Student: The target is the TRAM domain of RimO, the ribosomal protein uS12 methylthiotransferase of Caldicellulosiruptor saccharolyticus: RKRISKKYEVVIEGRDRNNFYIARSQFEAPEVDGKIIVFSKRKLLPGEFVVVKILDAFEYDLVGEVI

The starting design is an 81-residue minibinder: SNLREMIKKMNKEGSMREIVDEFVRIMVEELGMSEEEARRVLKENGMDAEELEKMPLSPAERFLAFAVLQRIVEEVEEERQ

This is the structural model for those sequences.
């Protein structure tokens, strides 16, 4: 298992519909307008910090699953 | 990536219900599960076809759902070895 550029610590902004959430990287400067769309089996709260395994990029958004 | 191309193809042709149903078919045909068992496993992992069908998902969300479904099936396959 490689040291992963695919894992990011993110902060949950919100969205509570069937396990999908909107998050942002703590380091906003480089990819500035991109959102991170995350899936989580457990309920997450706005402001919560989580680690996300990024699965891919889609247009302007990153997509990943909460670990 | 190969997964992105698969999602773009499915994005034009199927609803989320159809995508979930395709993974159920894989679980039945390749992993030897009953349809009821397959759907229960997916539902326990947040992938209920009826609930997803009612949600207006963006293309990125559909892509993520596909990746999560693939992960679930891989975990089930590993457990049944």

What does the site look like?

Tutor: It is mostly beta strands. Leu64, on the binder's fifth helix, sits against target Phe20, Ile37, Val38, Phe39, Val63 and Gly64. Beside it, binder Phe63 meets target Asp56, Phe58 and Val63. Binder Glu61 and Arg71 form salt bridges with target Arg17 and Glu65, respectively. All structures and binding effects here are predictions, not experimental findings.

Student: The starting design is our baseline. Any predicted binding penalty from A67I/V68Y?

Tutor: Yes, a large one. On the fifth helix, binder Ala67 touches target Leu55, and binder Val68 touches target Phe39. With both enlarged, the binder has no reliable placement. Crowding is plausible, but neither edit is tested alone.

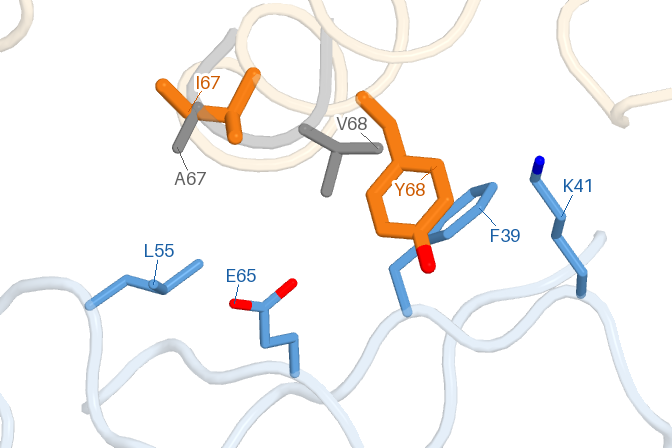
V68Y and A67I near target Phe39, Lys41, Leu55 and Glu65, with old side chains gray, new ones orange and target residues blue. Dashes in these pictures mark polar contacts in a single prediction; only those that persist from model to model count as bonds in the text.

Student: Does the L57D/E61W/L64Y variant retain less predicted affinity than the baseline?

Tutor: Yes, far less. All three original side chains contact target Phe20. The edits put a charge at the binder's loop residue Leu57, remove the acid paired with target Arg17, and enlarge binder Leu64. Any of these could hurt, and no trustworthy complex emerges to distinguish them.

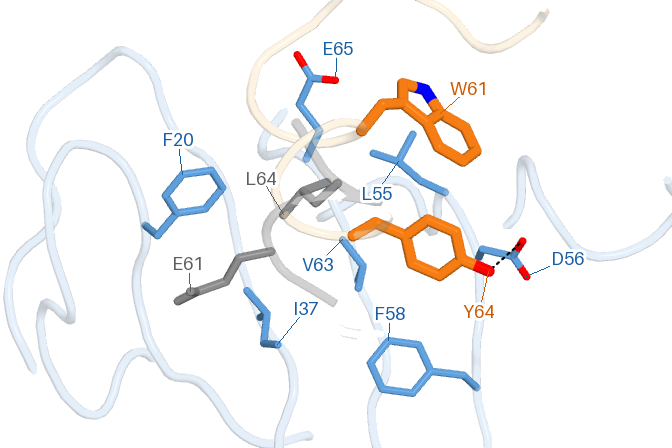
L64Y and E61W, with target residues including Phe20, Ile37 and Val63.

Student: Is G46N/L64H modelled as a stronger binder than the baseline?

Tutor: No, much weaker. Gly46, in a binder loop, only grazes target Asn18, Asn19 and Phe39, whereas binder Leu64 covers the hydrophobic patch. The variant's position is uncertain. A polar histidine probably suits that patch poorly, though losing glycine could also strain the loop.

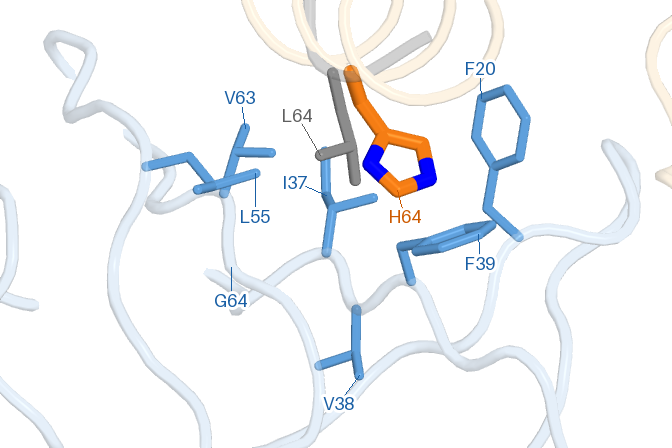
L64H amid target residues including Phe20, Ile37, Phe39 and Val63.

Student: Is any binding penalty expected from M55Q/P56S?

Tutor: None; it's a predicted bonus, and this becomes the baseline. Met55, on the binder's fourth helix, lies against target Arg17, Asn18 and Phe20. Glutamine gives up Phe20 but hydrogen-bonds to the backbone of Asn18 and adds a backbone hydrogen bond with Arg17. In the adjoining loop, binder Ser56 keeps proline's backbone bond to Arg17. Binder Leu52 now reaches target Phe20, and binder Leu57 reaches target Arg17. This polar edge may welcome the added bonds, but the edits share the credit.

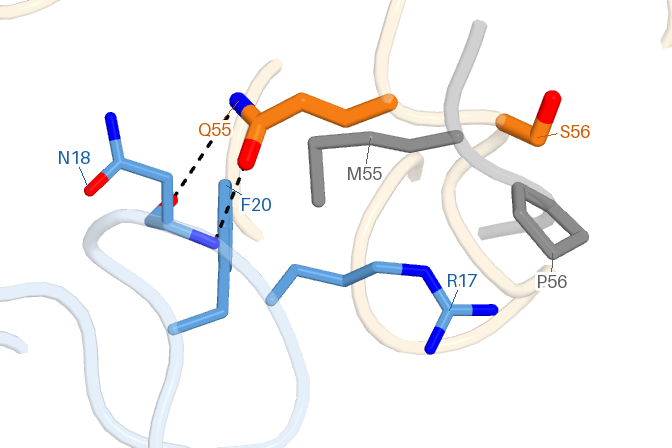
M55Q and P56S beside target Arg17, Asn18 and Phe20.

Student: Does A65F/A67H retain less computed affinity than this new baseline?

Tutor: Yes, it retains less. Binder Ala65 hardly reaches target Phe20, while phenylalanine rests against it and target Asn18. Binder His67 keeps target Leu55 and hydrogen-bonds to target Glu65. Despite such gains, binder Met47 loses target Phe39, binder Leu52 loses target Phe20, and binder Gln55 loses its backbone bond with target Arg17. The added bulk seems to displace existing contacts.

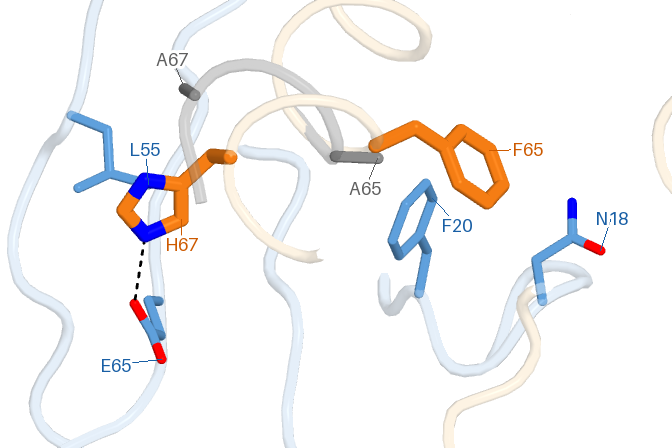
A67H and A65F with target Asn18, Phe20, Leu55 and Glu65.

Student: Is F63S/L64I/A65L predicted to bind more strongly than the baseline?

Tutor: No, far more weakly. Binder Ser63 hydrogen-bonds to target Asp56 and still touches Phe58, but loses phenylalanine's contacts with target Ala57 and Val63. Binder Ile64 misses target Val38 and Gly64. Binder Leu65 gains target Phe20 and Phe39, yet binder Gln55 loses its hydrogen bonds. The new contacts apparently cannot repay the losses.

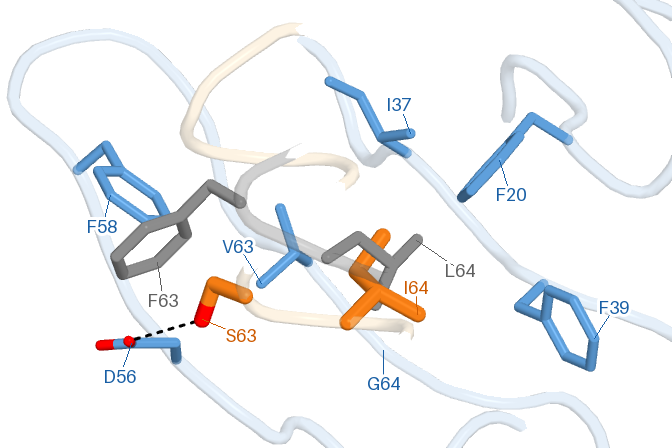
L64I and F63S facing target residues including Phe20, Asp56, Phe58 and Val63.

Student: Any computed binding penalty from M47Y/V68W?

Tutor: Yes, a heavy one. The binder's loop residue Met47 and helical Val68 both lean on target Phe39. With two large aromatics there, no dependable arrangement is found. Space around that ring may be limited, which also fits the trial containing V68Y.

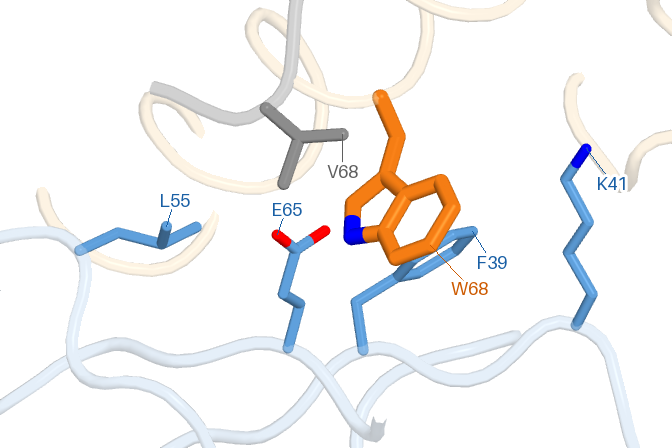
V68W near target Phe39, Lys41, Leu55 and Glu65.

Student: Is M47I/Q55E/L64W expected to retain less affinity than the baseline?

Tutor: Yes, much less. The edits put a branched side chain by target Phe39, an acid by target Arg17 and Asn18, and a bulky indole in place of binder Leu64. Tryptophan may be too large for the patch, but without a credible complex that remains an inference.

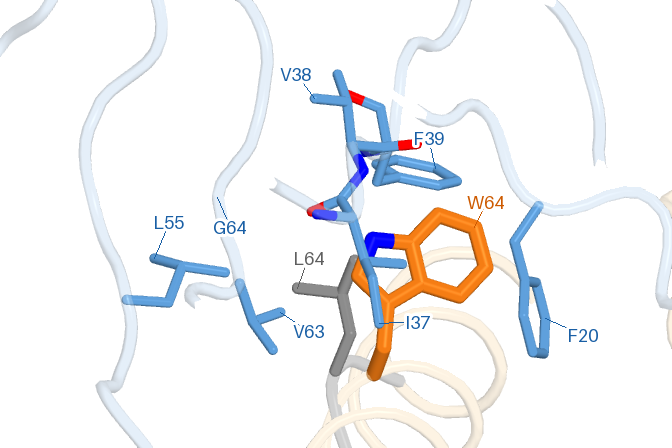
L64W against target residues including Phe20, Ile37, Val38 and Phe39.

Student: Is E51I/Q55S/L64P a stronger binder than the baseline in the predictions?

Tutor: No, far weaker. Binder Glu51, on the fourth helix, has no lasting target contact, and serine shortens binder Gln55's reach toward target Asn18. Proline removes the leucine covering the patch and tends to break helices. It is the likeliest culprit, though the variant cannot be placed well enough to tell.

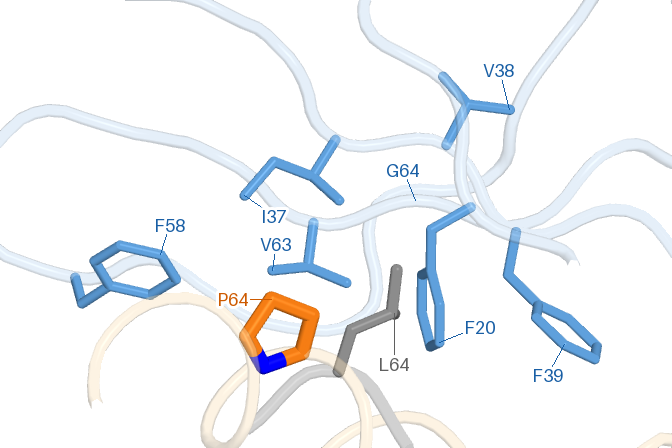
L64P with target residues including Phe20, Ile37, Phe39 and Val63.

Student: Does F63A/A65I carry a predicted binding penalty?

Tutor: Yes, a penalty. Binder Ala63 keeps only target Phe58, losing Asp56, Ala57 and Val63. Binder Ile65 reaches target Phe20 and Phe39, but binder Leu52 leaves Phe20 and binder Gln55 loses its hydrogen bonds. Keeping binder Leu64 evidently does not offset this trade.

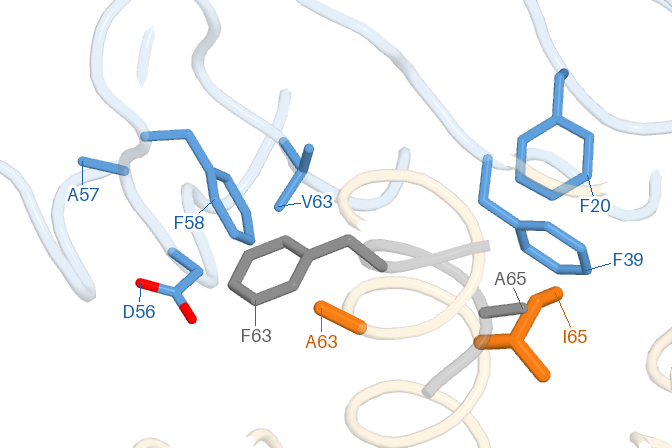
F63A and A65I near target Phe20, Phe39, Asp56, Ala57, Phe58 and Val63.

Student: Does F63R/L64I retain less modelled affinity than the baseline?

Tutor: Yes, less. Binder Arg63 forms a salt bridge with target Asp56 and keeps Phe58, but loses target Ala57 and Val63. Binder Ile64 again misses target Val38 and Gly64. Isoleucine branches closer to the backbone than leucine, so shape may matter as well as hydrophobicity, although the edits are not separated.

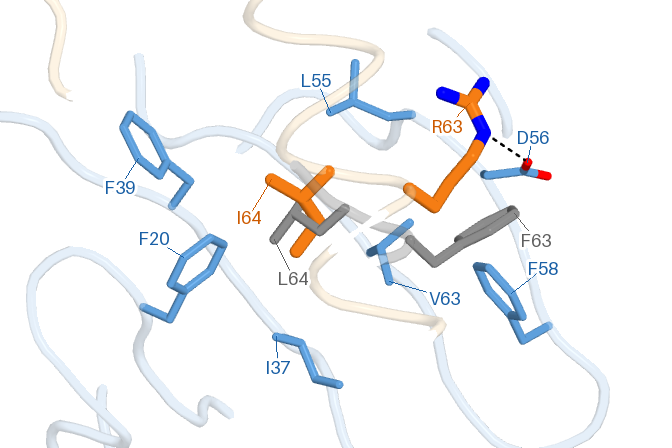
L64I and F63R with target residues including Ile37, Asp56, Phe58 and Val63.

Student: Is L57F/A65D expected to bind more strongly than the baseline?

Tutor: No, much more weakly. Binder Leu57 nestles against target Arg17 and Phe20, and binder Ala65 just brushes that same ring. The variant finds no convincing fit. Phenylalanine might crowd the loop, while aspartate could be costly to shield from water beside an aromatic surface.

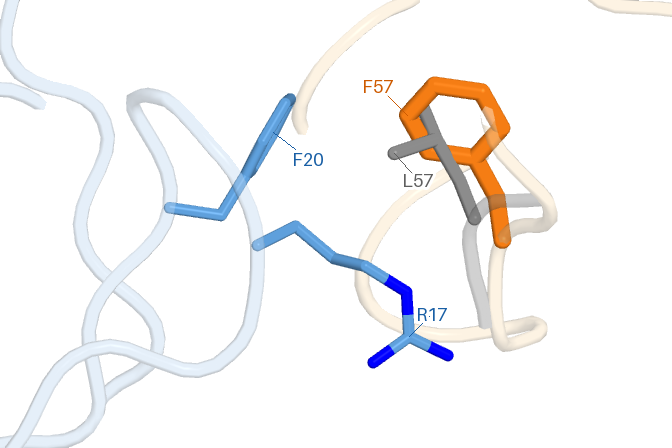
L57F, overlaid on the baseline's pose, beside target Arg17 and Phe20.

Student: Any modelled binding penalty from E22L/S56L/P59K?

Tutor: None; the prediction is a gain, and all three edits enter the baseline. Binder position 22, on the second helix, makes no steady target contact before or after. Binder Leu56 keeps the backbone bond to target Arg17, and binder Lys59, on the fifth helix, touches target Phe58 as proline does. Binder Gln55 even loses its bond to target Asn18. The contacts do not explain this improvement.

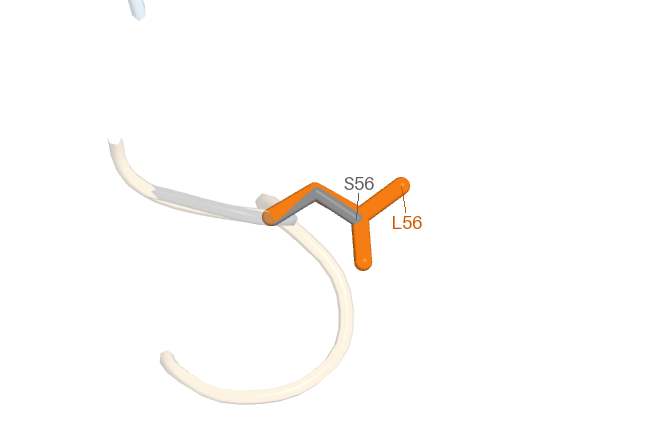
S56L, with no target residue near enough to be drawn.

Student: Does L57W/L64Y/A65L retain less predicted affinity than that baseline?

Tutor: Yes, far less. All three positions border target Phe20 and all grow, leaving no well-defined complex. Overfilling seems likely, consistent with the other trials that put a ring at binder position 57 or 64.

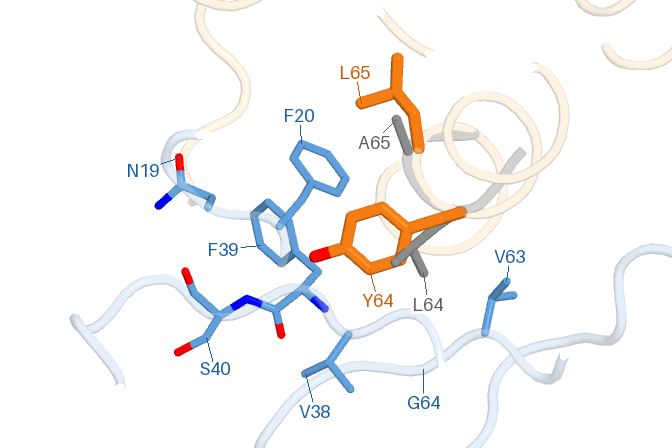
L64Y and A65L, overlaid on the baseline's pose, near target residues including Phe20, Phe39 and Val63.

Student: Is L56D/F63H computed to be a stronger binder than the baseline?

Tutor: Yes, stronger, so it becomes the baseline. Binder His63 gives up target Val63 but stays against target Asp56 and Phe58, adding hydrogen bonds to that aspartate and the backbone of target Ala57. The binder's own Asp56 keeps the backbone bond to target Arg17, and binder Gln55 regains its bond to target Asn18. Histidine may suit this spot by combining a flat ring with polar atoms, which serine, alanine and arginine cannot do. An acid near target Arg17 could also help, so neither edit gets sole credit.

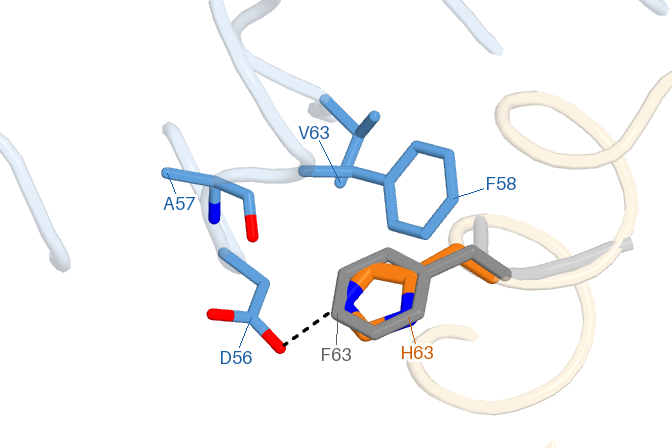
F63H beside target Asp56, Ala57, Phe58 and Val63.

Student: Any predicted binding penalty from L64K/A67E?

Tutor: Yes, a severe one. Charges replace binder Leu64 on the hydrophobic patch and binder Ala67 against target Leu55, and the binder has no clear placement. Burying charges on nonpolar surfaces is probably too costly.

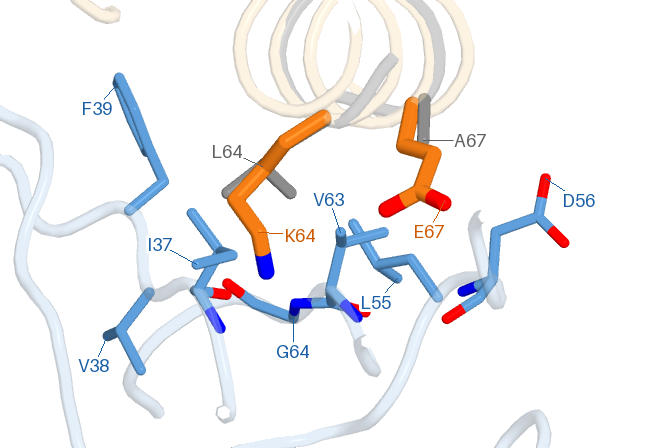
L64K and A67E, overlaid on the baseline's pose, with target residues including Ile37, Phe39, Leu55 and Val63.

Student: Which design comes out best overall?

Tutor: The one carrying E22L/M55Q/P56D/P59K/F63H relative to the start. It is predicted to bind far better, with a confidently modelled interface. Its sequence is: SNLREMIKKMNKEGSMREIVDLFVRIMVEELGMSEEEARRVLKENGMDAEELEKQDLSKAERHLAFAVLQRIVEEVEEERQ

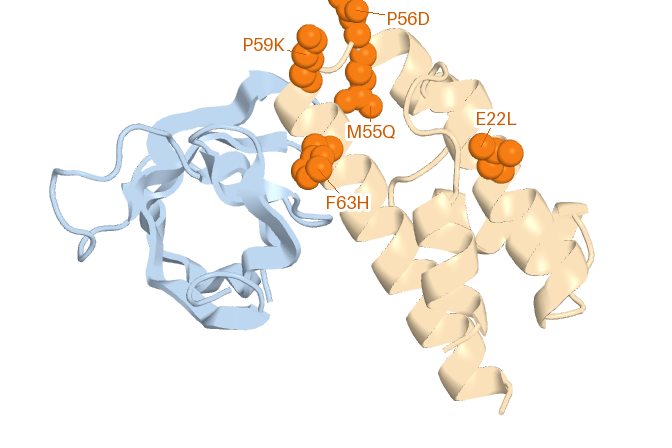
The whole final complex, with the target pale blue, the binder pale orange and side chains that differ from the start as orange spheres.

Student: So what does this target want from a binder?

Tutor: The predictions favor leucine at binder position 64, covering the patch around target Phe20, Ile37, Phe39 and Val63. Every trial replacing it fares worse, although each includes other edits. Around it, they favor the binder's existing nonaromatic, nonpolar residues: Met47, Leu52, Leu57, Ala65, Ala67 and Val68.

At the edges they favor polar partners: binder Gln55 by target Arg17 and Asn18, and binder His63 by target Asp56, Ala57 and Phe58. Binder position 56 bonds through the backbone and accepts quite different side chains. Binder Arg71 keeps its salt bridge to target Glu65 but is never varied. Binder Glu61 ends up without its original bridge and near the like-charged target Asp16, so its value is unclear.

The predictions argue against charges, rings or proline at binder position 64, against shrinking position 63, and against extra bulk around target Phe20 and Phe39, where new contacts tend to come at the expense of existing ones.